Shaping a nanobody against bacterial peptidyl-tRNA hydrolase

This site on bacterial peptidyl-tRNA hydrolase posed a mixed chemical problem: a binder had to cover small nonpolar patches, satisfy exposed backbone at the end of a helix, and accommodate nearby charges of both signs. All structures and binding effects described here were computed, and none was measured.

Target sequence: MANPKMVIIVRKDLGMRKGKLAAQAAHAAQEAILDRSGPIPRLKDSPDILAWLADNFRKIVVSVNSEAELLELYRQAVERGINHYLVMDLGKTEFAGVKTYTALALGPASESEVDSLSGSLPLI

Starting nanobody: EVQLVESGGGLVQAGGSLGLSCSASGLIFSEYYQGWYRQAPGKQREFVARITRKGTPYYADTVKGRFTISRDNAKNTVYLQMNSLKPEDTAVYYCSSHTEKGRYYWGQGTLVTVSS

Folding the sequences together gives this model.
Amino acid sequence: MANPKMVIIVRKDLGMRKGKLAAQAAHAAQEAILDRSGPIPRLKDSPDILAWLADNFRKIVVSVNSEAELLELYRQAVERGINHYLVMDLGKTEFAGVKTYTALALGPASESEVDSLSGSLPLI
Amino acid sequence: EVQLVESGGGLVQAGGSLGLSCSASGLIFSEYYQGWYRQAPGKQREFVARITRKGTPYYADTVKGRFTISRDNAKNTVYLQMNSLKPEDTAVYYCSSHTEKGRYYWGQGTLVTVSS
Repeated sequence: MANPKMVIIVRKDLGMRKGKLAAQAAHAAQEAILDRSGPIPRLKDSPDILAWLADNFRKIVVSVNSEAELLELYRQAVERGINHYLVMDLGKTEFAGVKTYTALALGPASESEVDSLSGSLPLI
Repeated sequence: EVQLVESGGGLVQAGGSLGLSCSASGLIFSEYYQGWYRQAPGKQREFVARITRKGTPYYADTVKGRFTISRDNAKNTVYLQMNSLKPEDTAVYYCSSHTEKGRYYWGQGTLVTVSS
């Protein structure tokens, strides 16, 4: 029995205001389920995404304290073929104009797959 | 045009073994994650196994130790060896290929029936 969930990892060290952090997490969740390779966005044709949408779209937000930690989780998601989306903010209004990785969505995927990467991370 | 074609499904007694294969065309096979999903009647399609571009396998908890996924990039083929089969393994098995960005391709499916 699949129990898909999404875990959104945010950069706590960046000190984002609540609204910015919420927007970054929302961006991650939105883009994690979209296929933009064609002329219009469509849902990725993933059974885990479809099952997640048909249930309660369970989402958990956790944190890391560095870019290196965030990018290592991203690297592992790519290596393992687990669905994901890495958010890069262009830095135009914050971060001194510097492009900044702010959040990562893992999944939706099985709870065991997502927890193997993120299960030790603190809730925010 | 991408095509994935599964074969090897059939009827098998509980405790038995069955090997599935999936041939891919229309894609650069070595650049894709390859996987197997299954769908039992009245249930949603669920993850079974995935093998990465570098050949590292990952399995659903329900099949670990019983199923083995492998790939042969020279033949554009992914395999699923199923041992110690149980009636709850009865399903239509689908092979998949996907990219890092989540573009999925699917086969038509092959039925596996495990009788008690």

Numbering runs sequentially along each chain, not by an antibody scheme, and swaps always refer to the binder. At the start, the binder's CDR loops gathered around the target's V78, R80 and G81. Its framework also took part: Y37, R45 and W106 lay against target P47, Q44 against target A51, and F47 against target E113.

The first candidate combined R to S at position 50, Y to S at 58 and E to D at 100. In CDR2, R50 had hydrogen-bonded to the target's R80 backbone, covered G81 and formed a salt bridge with E113, while Y58 lay against R80. In CDR3, E100 had touched target V78 and hydrogen-bonded to Y74. In this binder, the swaps were predicted to reduce binding sharply. No reliable pose emerged, perhaps because the shorter side chains could not reach those partners.

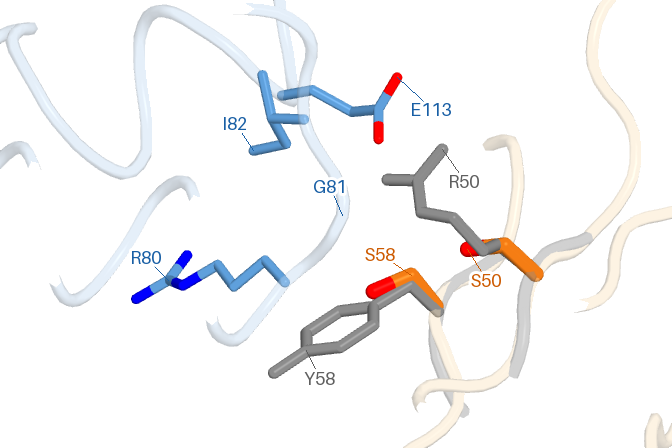
R to S at 50 and Y to S at 58, laid onto the earlier pose near target R80, G81 and E113, with old side chains gray, new ones orange and target residues blue. In every panel, a dashed line is a polar contact in that particular model; the description keeps to bonds found in a majority of the models.

The second candidate made Y to N at position 33, H to N at 98 and E to K at 100. Y33, in CDR1, had covered target G81 and hydrogen-bonded to the V78 backbone; H98, in CDR3, had bonded to the G81 backbone. There was reason to expect much weaker binding. The binder could not be placed with confidence, and the lost rings or the reversed charge could each have contributed.

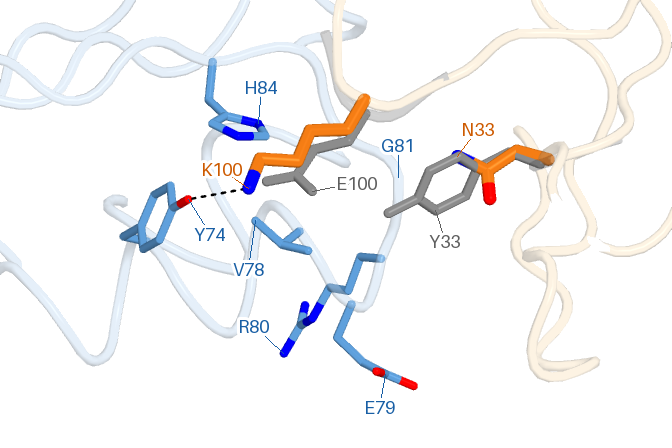
E to K at 100 and Y to N at 33, near target Y74, V78 and G81.

Next came two CDR3 swaps, H to Q at position 98, which had bonded to target G81, and Y to R at 104, which had rested on target D45 and S46. The pair was likely beneficial for binding, and became the running best. R104 hydrogen-bonded to the target's D45 backbone, while Q98 only grazed G81. A positive charge may have suited that acidic neighbor, but binder E100, R103 and W106 all lost polar contacts, so the contacts did not readily explain the gain.

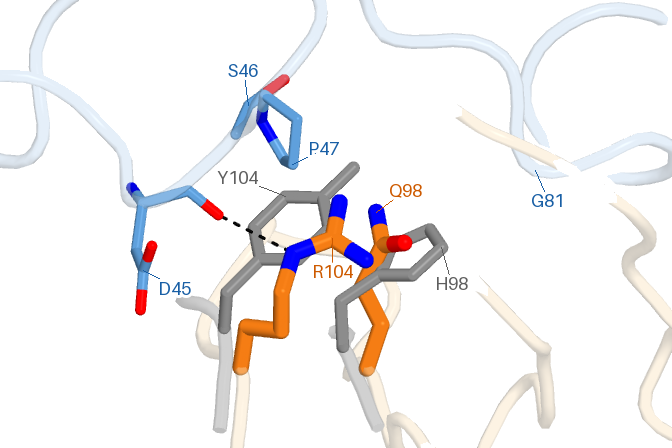
Y to R at 104 and H to Q at 98, near target D45, S46 and G81.

Y to L at position 33 was then paired with T to Y at 52, replacing side chains that had touched target V78 and G81, and R80, respectively. The swaps were predicted to make the nanobody bind far worse, with no dependable pose. Leucine could not donate tyrosine's hydrogen bond, and a ring at 52 may have crowded the target.

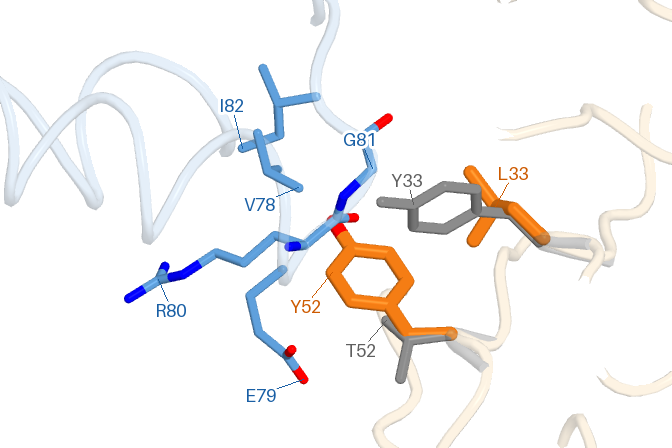
T to Y at 52 and Y to L at 33, laid onto the earlier pose near target V78, R80 and G81.

The fifth candidate carried T to F at position 52, K to Y at 54, T to I at 56 and R to K at 104. T52 had met target R80, K54 had brushed E79, T56 had no steady partner, and R104 had bonded to the D45 backbone. Predicted binding fell steeply and the pose was uncertain. Bulk at 52 was again a suspect, though not isolated.

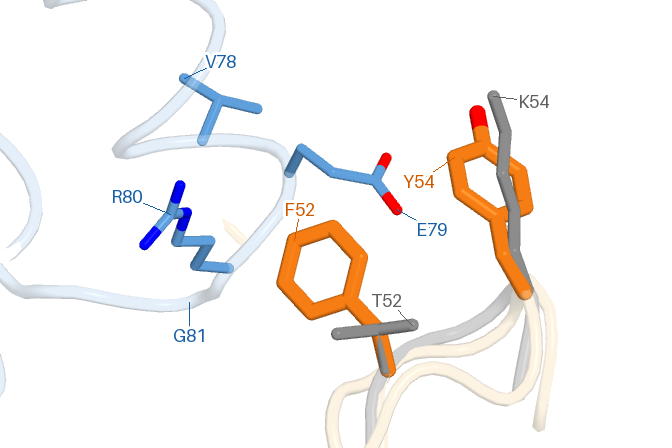
K to Y at 54 and T to F at 52, laid onto the earlier pose near target E79 and R80.

The sixth made Y to H at position 32, Q to M at 34, Q to H at 98 and R to Y at 104. The two CDR1 residues had no steady target contact; Q98 had grazed target G81 and R104 had bonded to D45. Weaker binding was expected. Yet H98 and Y104 regained their original contacts, and the binder's E100 and W106 recovered hydrogen bonds. Restoring those bonds was apparently not enough, although the CDR1 swaps might have carried their own cost.

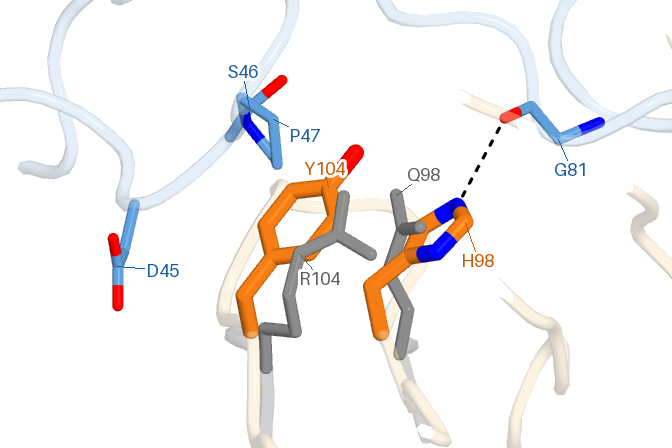
R to Y at 104 and Q to H at 98, near target D45, S46 and G81.

The following candidate combined T to A at position 52, Q to L at 98 and R to I at 103. T52 had lain against target R80, while Q98 and R103 had only skimmed G81 and S37. Relative to the running best, the set was likely beneficial for binding, and it was carried forward. A52 brushed target E79, L98 brushed G81, and I103 brushed D35 and S37. Binder Y33 gained packing against target V78, so the benefit may have come indirectly, through better seating of that ring.

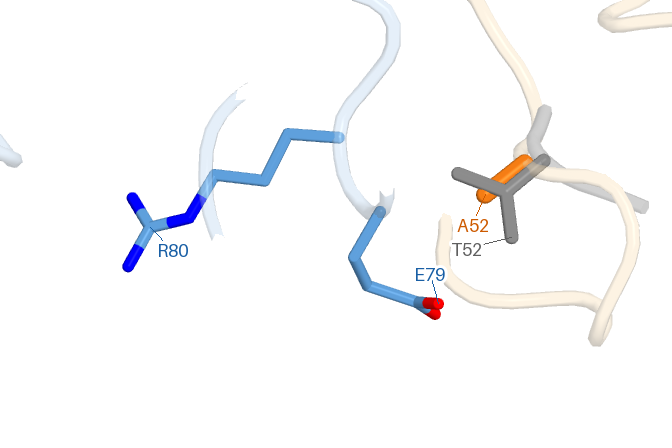
T to A at 52, near target E79 and R80.

Then came Y to W at position 33, Y to F at 58 and E to I at 100. Y33 had engaged target V78 and G81, Y58 had lain along R80, and E100 had touched V78. The prediction was that the nanobody bound far worse. With no trustworthy pose, the cause stayed open; every swap removed a hydroxyl or carboxylate, which may have left this polar surface poorly matched.

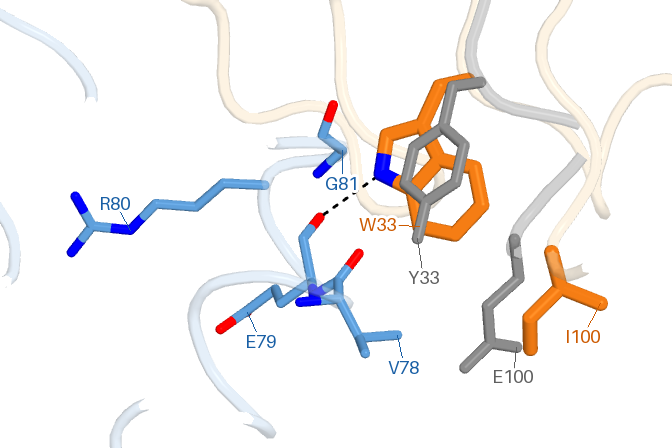
Y to W at 33 and E to I at 100, near target V78, E79 and G81.

The ninth candidate made R to S at position 50 and Y to V at 58, where both old residues had contacted target R80 and R50 had also paired with E113. The swaps were predicted to reduce binding greatly, and no pose was convincing. This echoed the first candidate with E100 intact, suggesting that shortening these CDR2 residues was damaging enough.

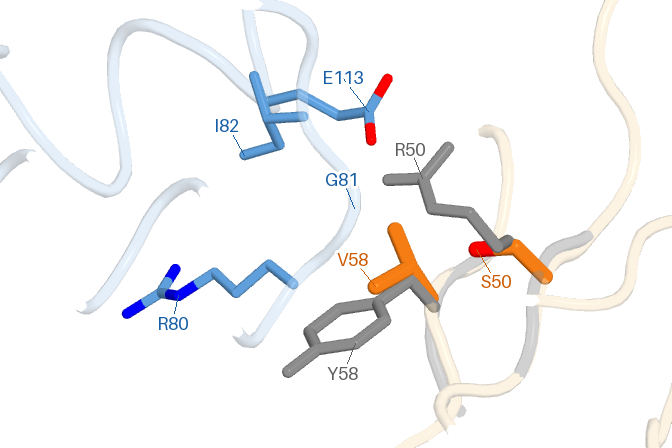
R to S at 50 and Y to V at 58, laid onto the earlier pose near target R80 and E113.

Y to F at position 33 was next joined to R to Q at 50. The old side chains had bonded to the backbone of target V78 and R80, respectively. There was reason to expect far weaker binding, and the placement was unreliable. Phenylalanine lacked a hydrogen-bond donor, and glutamine could not form a salt bridge with target E113; either might have mattered.

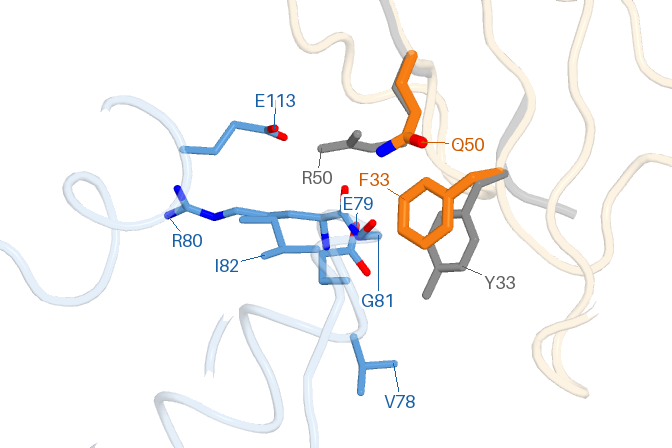
Y to F at 33 and R to Q at 50, laid onto the earlier pose near target V78, R80 and E113.

The eleventh candidate made Y to F at position 33, R to W at 50, A to L at 52 and K to Y at 54. Y33 and R50 had shared target G81 and bonded to nearby backbone, while A52 and K54 had skimmed E79. The set was likely very detrimental to binding, and gave no credible pose. Added hydrophobic bulk seemed a poor substitute for polar contacts.

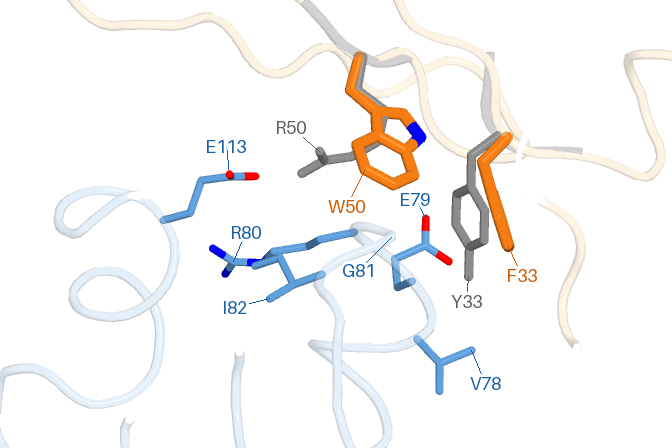
Y to F at 33 and R to W at 50, laid onto the earlier pose near target R80, G81 and E113.

The twelfth combined Y to W at position 33, A to T at 52, G to S at 55 and L to Q at 98. Y33 had bonded to the target's V78 backbone, A52 and L98 had grazed E79 and G81, and G55 had no steady partner. The swaps were predicted to make the nanobody bind better, and it became the running best. W33 covered target V78 and G81 and hydrogen-bonded to the E79 backbone. T52 met R80 again, Q98 bonded to the G81 backbone, and S55 made no steady contact. Binder D61 gained a hydrogen bond to target S112, while R104 let go of D45. The indole plausibly supplied both a broad face and a donor, though it was not tested alone. Its presence here suggested that the eighth candidate had suffered from its other swaps or its different background.

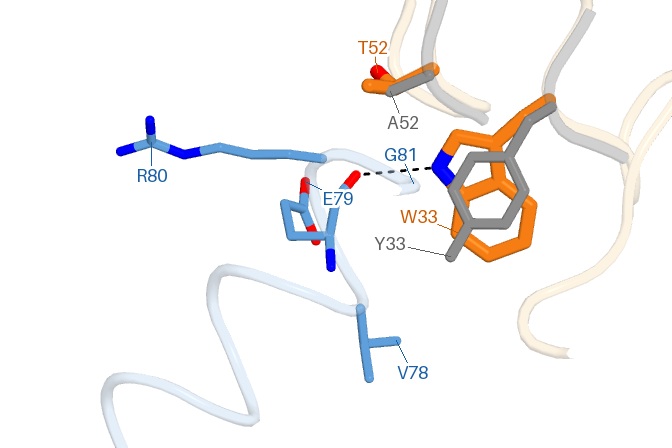
Y to W at 33 and A to T at 52, near target V78, E79, R80 and G81.

R to K at position 50 was then paired with K to D at 101. R50 had engaged target R80, G81 and E113, and K101 had brushed K44. In this binder, the pair was predicted to reduce binding markedly. K50 kept the hydrogen bond and salt bridge but no longer covered G81, and the D101 backbone bonded to target K44. Binder I103 gained contact with target D35, but framework Q44, F47 and D61 lost their partners. Arginine's flat guanidinium may have offered more than charge, although D101 could also have shifted the fit.

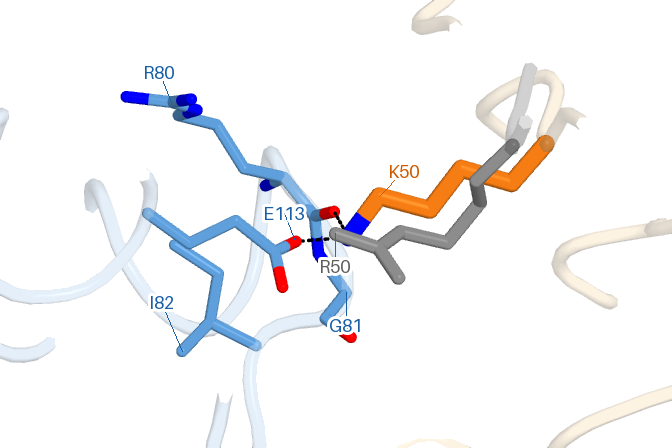
R to K at 50, near target R80, G81 and E113.

Another candidate made W to E at position 33, R to S at 50, E to I at 100 and I to Y at 103. The first three old residues had contacted the target's stretch from V78 to G81, and I103 had skimmed D45 and P47. Much weaker binding was expected, and no firm pose was found. Glutamate at 33 would have brought negative charge toward backbone carbonyls, one of several possible causes.

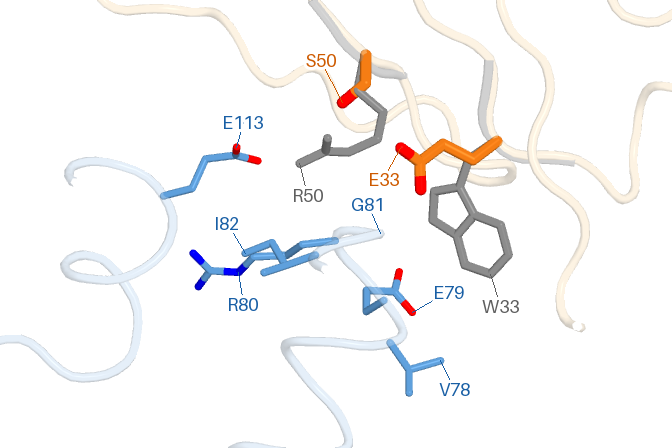
W to E at 33 and R to S at 50, laid onto the earlier pose near target E79, R80 and E113.

Next were E to Q at position 100, which had touched target V78, and I to R at 103, which had skimmed D45 and P47. These were likely strongly detrimental to binding. Neither new residue held a steady contact. Binder R104 regained its bond to the target's D45 backbone, but W33 lost G81 and T52 lost R80, suggesting that changes in CDR3 could unseat the other loops.

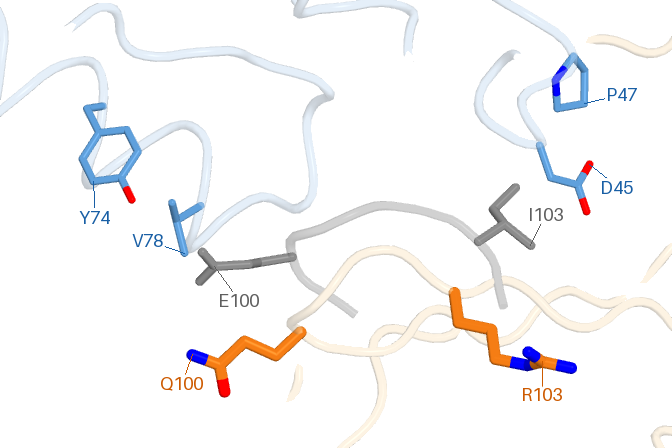
E to Q at 100 and I to R at 103, near target D45, P47 and V78.

The sixteenth candidate made W to Y at position 33 and Y to R at 58. W33 had engaged target V78, E79 and G81, and Y58 had lain along R80. The swaps were predicted to make the nanobody bind far worse. Y33 bonded to the V78 backbone again, and binder E100 and R104 recovered contacts, but F47, D61 and Q98 lost theirs. R58 sat against target R80, like charge beside like. Since tyrosine at 33 had served earlier running bests, repulsion was the likelier cause.

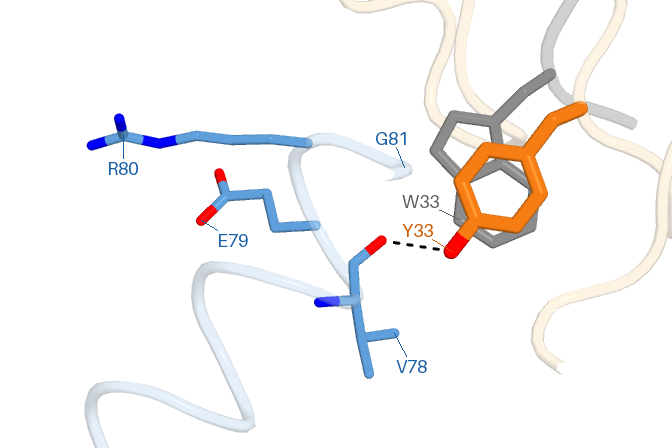
W to Y at 33, near target V78, E79, R80 and G81.

The best design overall was the twelfth candidate, predicted to bind far better than the start, with a confidently modelled interface. It differed from the start by W33, S55, Q98, I103 and R104.

Final nanobody: EVQLVESGGGLVQAGGSLGLSCSASGLIFSEYWQGWYRQAPGKQREFVARITRKSTPYYADTVKGRFTISRDNAKNTVYLQMNSLKPEDTAVYYCSSQTEKGIRYWGQGTLVTVSS

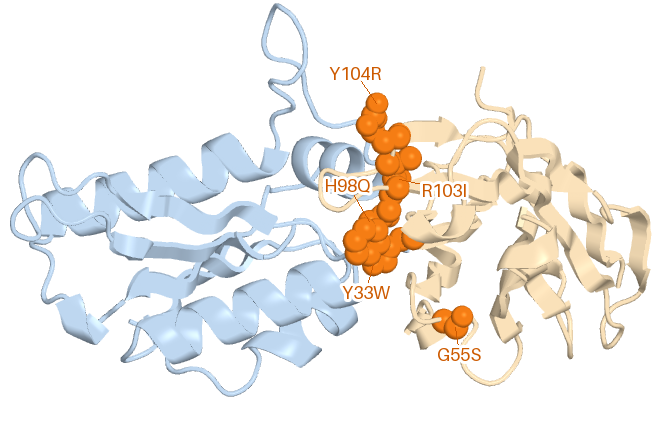
The whole final complex, with the target pale blue, the binder pale orange and side chains that differ from the start as orange spheres.

The predictions favored a binder that both covered the target's V78 to G81 stretch and donated hydrogen bonds to its backbone. That meant an aromatic donor at binder position 33, tryptophan in the best design, and arginine at 50, which also reached target E113. They favored small threonine or alanine at 52, tyrosine at 58 against target R80, and glutamate at 100 beside V78. Glutamine at 98 could bond to target G81, though leucine was tolerated. The framework completed the interface, with Y37, R45 and W106 around target P47, Q44 on A51, F47 on E113 and D61 at S112. I103 and R104 arrived with predicted gains but ended with no firm contact.

The predictions disfavored replacing R50, Y58 or E100, adding bulk at 52, removing the aromatic donor at 33, and putting positive charge against target R80. Because swaps always came in groups, each of these preferences remained an inference.